# Mutations in a minibinder against an archaeal GGDEF domain protein

The target was a GGDEF domain-containing protein from unclassified Theionarchaea, and the sequence used may represent a single domain. Its site comprised a stretch of sheet, the adjoining loops and a helix, with hydrophobic side chains bordered by charged ones.

Target sequence: MVIALDLDKFGDLTRKMGWTEYSPNPVTRYLSHAVADFAEIHQATILYGLDVERGTEEAQLYCSHPDMDAIVTDLETMRREIRNLSETTLSVGIAHITPDVPVKALKDFHLAKKALKESKRKGRIVVL

Starting minibinder, 65 residues: NKKFKKLIEFIKKKFKGLKTREEANEFFKKIIDNVGEDLSDEESQRLFKLLLSLRKEFEEIIKKQ

The predicted pose of the binder on its target:
């Protein structure tokens, strides 16, 4: 399973709130902790995005033995908490081609990014 | 095959120069976004395993700092 997540319209939010782009704020600080905790709970590898020092706005993760229901539940919790902290939202795309089938490498990362684009359009977690 | 071997050597060389989490995030994102569908399934899996290994190695290096 590959997971791509991204804060929606984050540049607009930082300008509205008067936050700098080079240091953590309440939203990116939360997302840094949430992504790190999520990766530990689900034994996922964070491929890129986590940045505690500058704040996390996006991430891509790989999980070799995913529990889909638990993963979606935790991702929905992240989406809810971000909505409570600010006017922004978290978009999430998941590439889950087949249970117990190994990830086909980099193609699954591109599929997760396509799912992420759909998530931004539909306003919900998208699984492809 | 020769092009893939050059890609692997480039990735390993560039990885050795990474010093910050920001540099690492940009490096891994660039590879994932730009290494295309022209790789065979075997080459894709080998590159993916390498990227996972290097990501874990980078985390160990940064923890010691």
């Amino acid at each position: 399973m590959v997971i791509a997540l991204d804060l929606d319209k984050f540049g607009d939010l930082t300008r509205k709130m008067g936050w700098t782009e080079y240091s953590p704020n309440p939203v990116t600080r939360y997302l840094s902790h949430a992504v790190a905790d999520f990766a530990e709970i689900h034994q996922a590898t964070i491929l890129y995005g986590l940045d505690v020092e500058r704040g996390t706005e996006e991430a891509q993760l790989y999980c070799s033995h995913p529990d889909m229901d638990a993963i979606v539940t935790d991702l929905e919790t992240m989406r809810r908490e971000i909505r409570n902290l600010s006017e922004t939202t978290l978009s999430v795309g998941i590439a889950h081609i087949t249970p117990d089938v190994p990830v086909k490498a980099l193609k699954d990362f591109h599929l997760a990014k396509k799912a992420l684009k759909e998530s931004k359009r539909k306003g919900r977690i998208v699984v492809l | 095959n020769k092009k893939f071997k050059k890609l692997i050597e480039f990735i390993k060389k560039k990885f050795k120069g990474l010093k910050t989490r920001e540099e690492a995030n940009e490096f891994f994102k660039k590879i994932i976004d730009n290494v295309g569908e022209d790789l065979s399934d075997e080459e894709s899996q080998r590159l993916f395993k390498l990227l996972l290994s290097l990501r874990k190695e980078f985390e160990e290096i940064i923890k010691k700092q």

All structures and effects described here were predicted, and none came from measurement.

Binder helix 2 initially placed I32 against target L47, Y48 and F109, while binder N25 hydrogen-bonded to the backbone of target G49 and L50. From helix 3, F48 met target Y62, A105 and F109, and binder L52 met target T45 and Y62. Binder E22, K29, D33 and D41 formed salt bridges with target R54, E58, K113 and K107, respectively. Each variant was made from the running best and compared with it, and mutations were carried forward only where stated.

## Helices 2 and 3 across the site

The variant E22D with D33H scored level with the starting design. The shorter D22 kept the salt bridge to target R54 but lay near the like charge of target D51. Binder H33 exchanged a salt bridge with target K113 for packing against it and a hydrogen bond to target Y48, so gains and losses may have balanced.

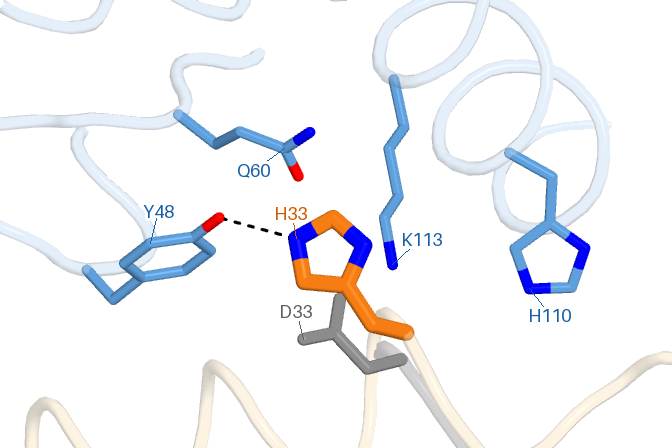
Binder mutation D33H is shown with the old side chain in gray, the new one in orange, and target Y48, Q60, H110 and K113 in blue. The close-ups each come from a single predicted structure, whose polar contacts are dashed; the text counts only contacts that most of the models share.

With F48L and E59D, the modelled interaction became stronger, and both mutations entered the running best. Leucine met the same target residues as phenylalanine (Y62, A105 and F109), while position 59 made no lasting contact in either form. Binder S44 now reached target L106, binder L52 reached target L47, and the hydrogen bond from binder R55 moved from the backbone of target I46 to that of L47. The smaller side chain may have let helix 3 settle differently, although F48L was not tested alone.

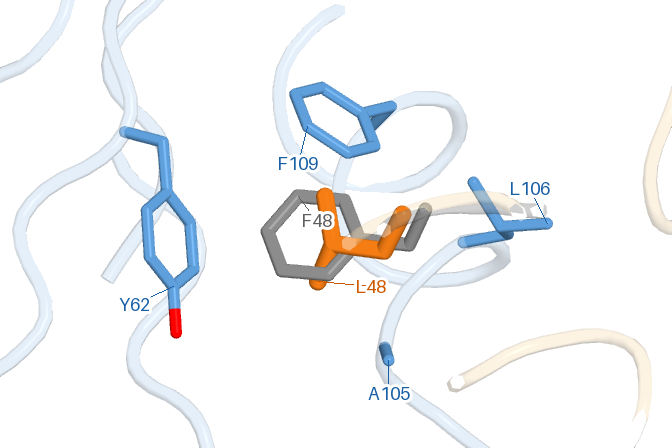
Binder mutation F48L is shown among target Y62, A105, L106 and F109.

L52Y with K56H scored far below the running best. Binder L52 had rested against target T45, L47 and Y62, and binder K56 against T45, but the variant could not be placed reliably on the target. A tyrosine ring may have been too bulky for this part of the sheet.

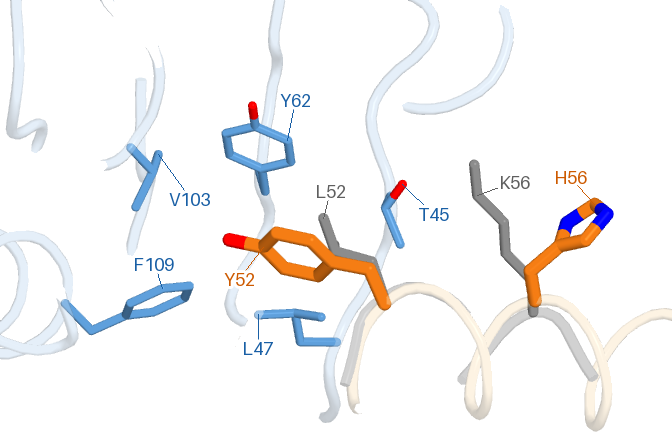
Binder mutations L52Y and K56H are shown with target T45, L47, Y62, V103 and F109.

## The binder loop and the margins of the site

V35I left the modelled interaction essentially unchanged. Valine in this binder loop had only grazed target H110, whereas isoleucine reached target L106 and hydrogen-bonded to H110 through its own backbone. The added contacts brought no evident benefit.

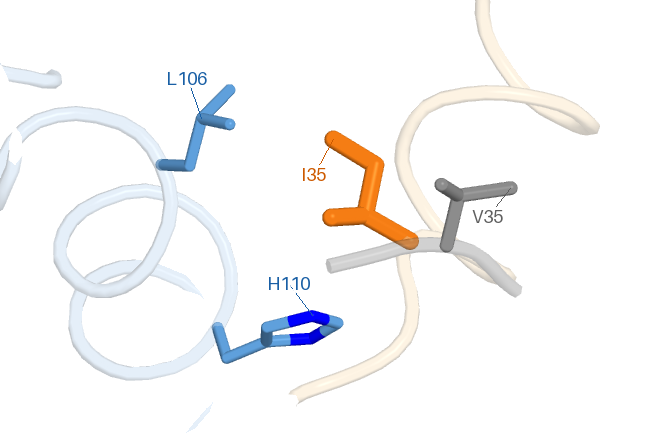
Binder mutation V35I is shown beside target L106 and H110.

E22Y together with L52S was expected to hurt binding. Tyrosine stayed against target R54 but could not form the salt bridge. Serine only skimmed target T45 and L47 and lost Y62, and binder R55 lost T45, although binder R21 gained contact with target D51. Either the missing charge pair or the reduced hydrophobic cover could have been responsible.

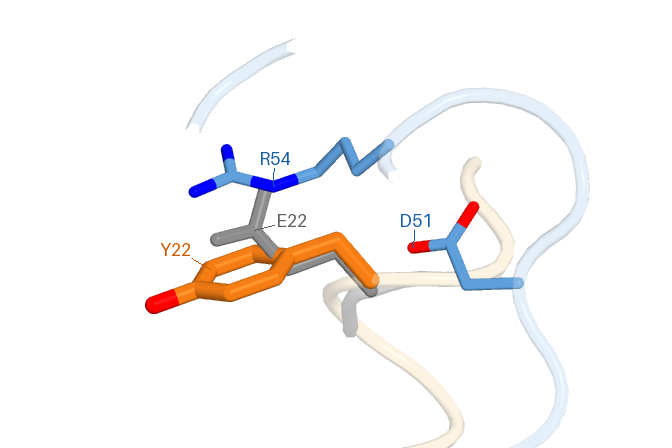
Binder mutation E22Y is shown with target D51 and R54.

The pair K14Q and E23Q scored about the same as the running best. Neither position, in helices 1 and 2 respectively, engaged the target consistently before or after losing its charge. Elsewhere, contact with target L106 passed from binder S44 to V35.

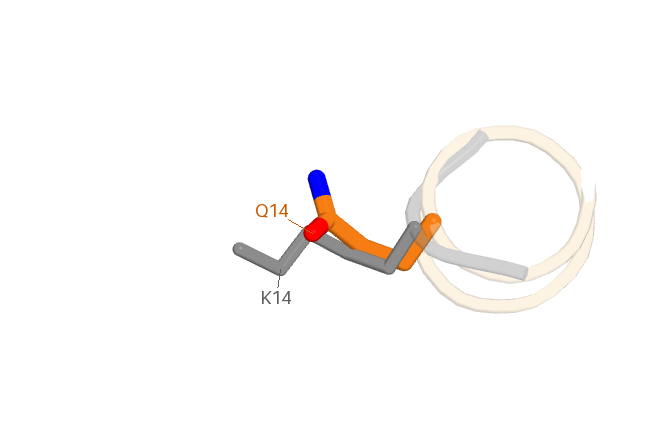
Binder mutation K14Q is shown with no target residue near enough to draw.

R21N strengthened the modelled interaction and was carried forward. Arginine in helix 2 had formed a salt bridge with target E53, whereas asparagine hydrogen-bonded to the backbone of target L50, which binder N25 also engaged. A short amide bonded to the main chain may have suited this loop better than a long, flexible charged side chain.

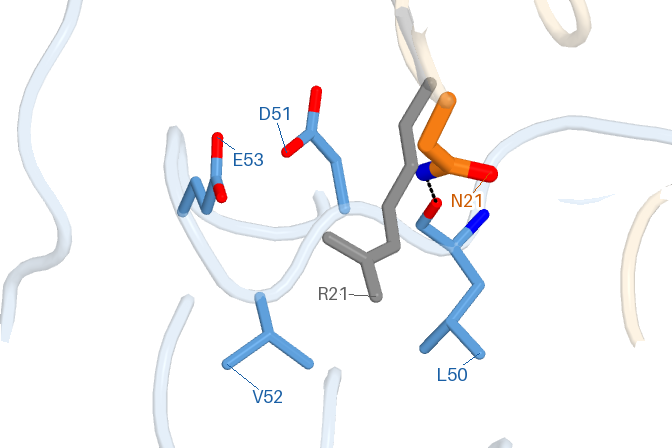
Binder mutation R21N is shown beside target L50, D51, V52 and E53.

E22D with Q45A was expected neither to help nor to hurt. Aspartate again retained the salt bridge to target R54 while approaching target D51. In helix 3, glutamine and alanine both made only glancing contact with target P102 and V103, suggesting that the amide had contributed little.

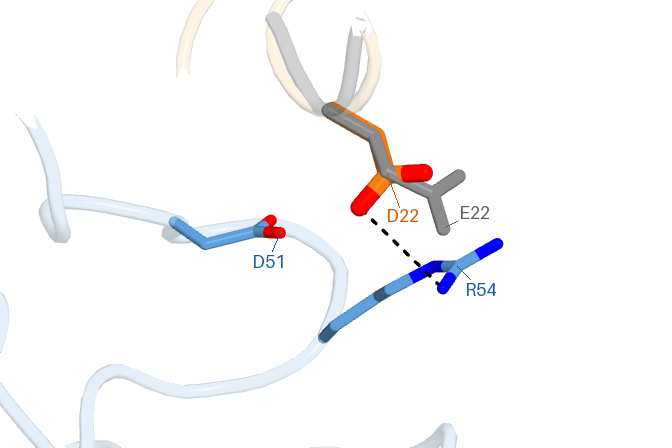
Binder mutation E22D is shown with target D51 and R54.

Combining V35Y and K56H made no appreciable difference to the modelled interaction. Tyrosine, like valine, merely brushed target L106 and H110, and histidine gave up the lysine's contact with target T45. This tolerance of K56H pointed to L52Y as the likelier cause of the large drop when those two were paired.

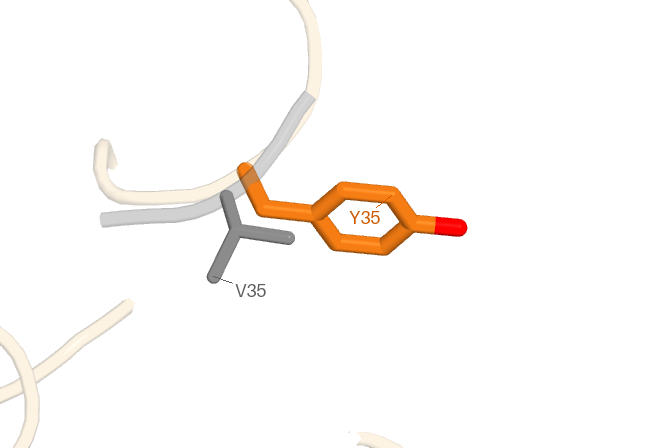
Binder mutation V35Y is shown with no target residue within drawing distance.

E37T scored on a par with the running best. The loop glutamate had lain against target H110, and threonine kept no persistent contact, so that interaction appeared dispensable.

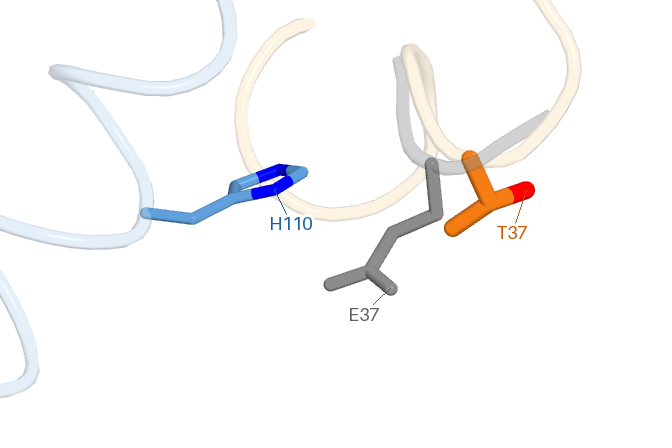
Binder mutation E37T is shown with target H110.

E22Y alone left the modelled interaction about as strong as before. Tyrosine again preserved packing against target R54 without the salt bridge. The earlier decline with E22Y and L52S therefore probably arose from the serine, although the running best had since acquired N21.

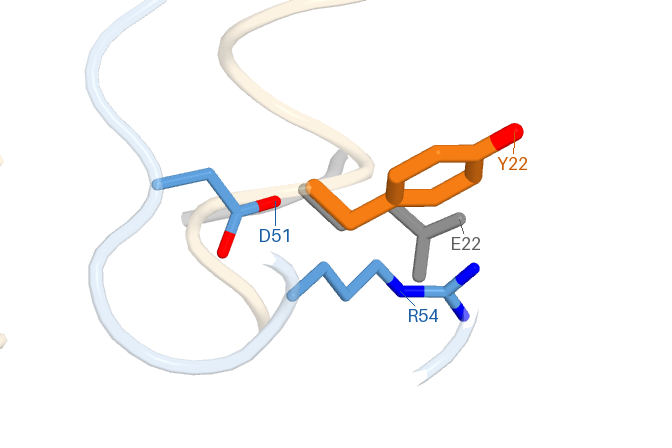
Binder mutation E22Y is shown near target D51 and R54.

## Helix 3 along the target's sheet and helix

With L51F, the modelled interaction became much weaker. Leucine had made only faint contact with target L47 and L106. Phenylalanine pressed against L106, but binder L52 lost target L47, and binder R55 and K56 both lost target T45. The larger ring may have levered the end of helix 3 away from the sheet.

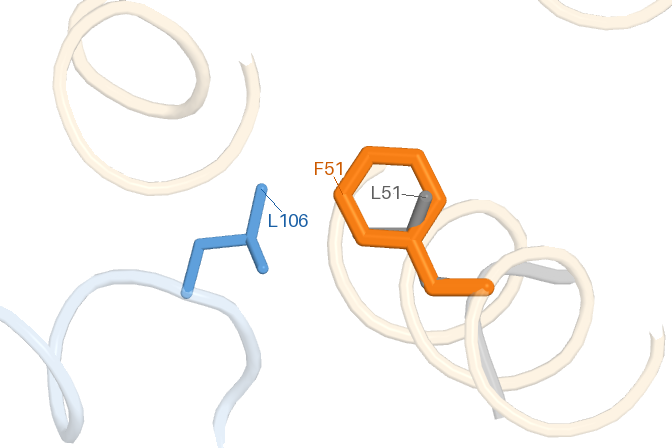
Binder mutation L51F is shown beside target L106.

The binder mutations L47Q and L51N together scored below the running best. Q47 still lay against target L106, and N51 remained at the fringe of target L47 and L106. Binder V35 gained L106, while binder R55 lost target T45. These modest shifts explained little, but placing polar amides beside hydrophobic leucines may have carried a desolvation cost.

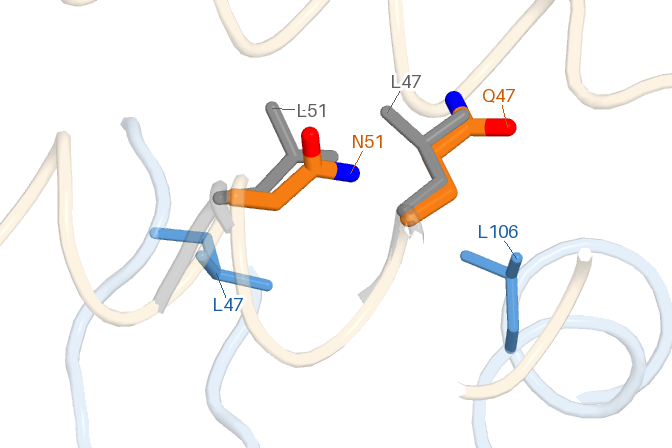
Binder mutations L47Q and L51N are shown with target L47 and L106.

S44L with R55L was expected to hurt binding severely. Serine had lightly touched target K104, A105 and L106, while arginine had lain across target T45 and L47 and hydrogen-bonded to the latter's backbone. No dependable arrangement emerged for the variant. A leucine side chain cannot supply that hydrogen bond, a plausible cause, though added bulk at binder position 44 could also have mattered.

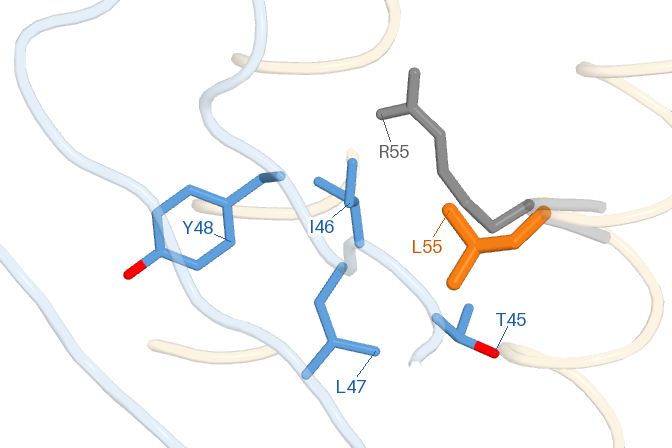
Binder mutation R55L is shown with target T45, I46, L47 and Y48.

The variant carrying D41A and K56R roughly matched the running best. Alanine traded a marginal contact with target K107 for packing against target V103, and arginine hydrogen-bonded to target T45, where lysine had simply rested. Binder E37 also reached K107, but these peripheral changes apparently added little overall.

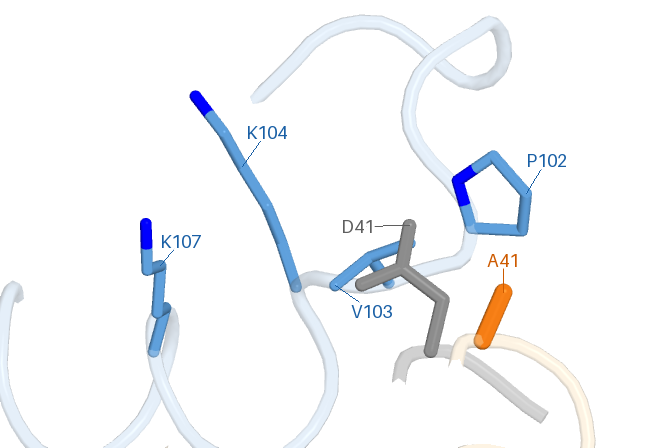
Binder mutation D41A is shown with target P102, V103, K104 and K107.

S44N had no clear effect on the modelled interaction. Asparagine retained the serine's slight contacts with target A105 and L106, though not K104, suggesting room for a somewhat larger polar residue.

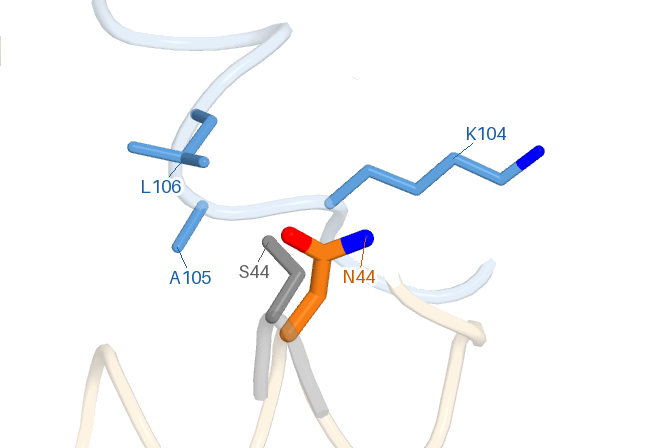
Binder mutation S44N is shown near target K104, A105 and L106.

## Helix 2 at the charged loop and hydrophobic patch

E22R with I32L scored above the running best, and both mutations were kept. Arginine stayed against target R54, replacing a salt bridge with a pairing of like charges. Leucine retained the contacts with target L47, Y48 and F109, but the hydrogen bond from that position's backbone to target H110 disappeared. The contacts did not explain the gain. Leucine may have fitted the patch better than the β-branched isoleucine, but neither mutation was tested separately.

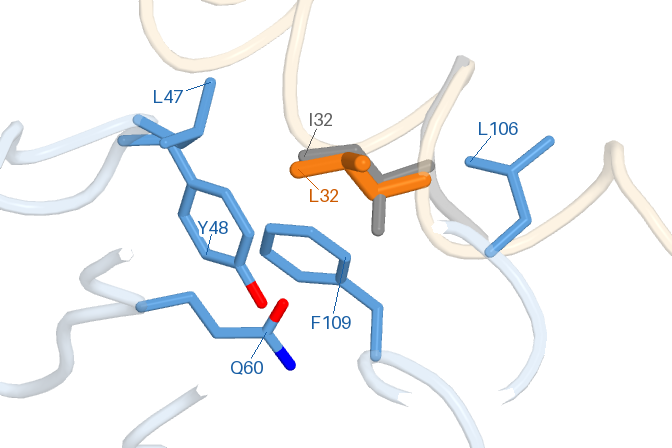
Binder mutation I32L is shown among target L47, Y48, Q60, L106 and F109.

## The interface as a whole

The overall best design carried R21N, E22R, I32L, F48L and E59D. It scored far above the starting design, and its interface was predicted with confidence.

Final sequence: NKKFKKLIEFIKKKFKGLKTNREANEFFKKILDNVGEDLSDEESQRLLKLLLSLRKEFDEIIKKQ

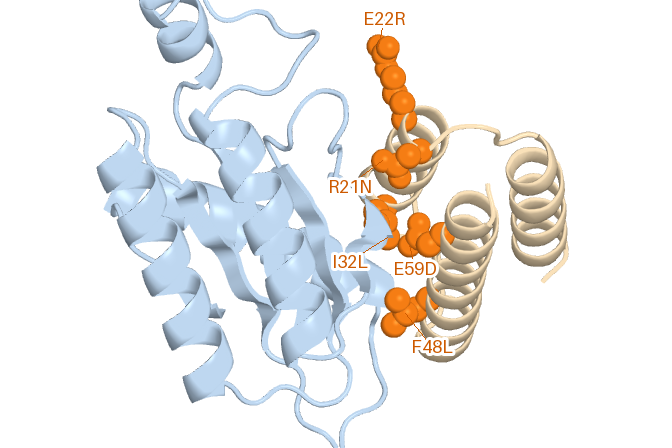
The final complex is shown with the target in pale blue, the binder in pale orange, and side chains that differ from the start as orange spheres.

The predictions favored medium-sized aliphatic side chains over the hydrophobic surface formed by target L47, Y48, Y62, A105, L106 and F109. Leucines at binder positions 32, 47, 48 and 52 supplied them, with L51 alongside. Around this core, the favored design hydrogen-bonded to the target backbone through the amides of binder N21 and N25 and through binder R55. It also had salt bridges from binder K29, D33 and D41 to target E58, K113 and K104, although variants lacking the charge at binder position 22, 33, 37, 41 or 56 were tolerated.

The predictions argued against aromatic bulk or small polar residues at binder positions 51 and 52, and against replacing R55 with a hydrophobic residue. Of these cautions, only the one against phenylalanine at position 51 rested on a single mutation; the others were inferred from pairs.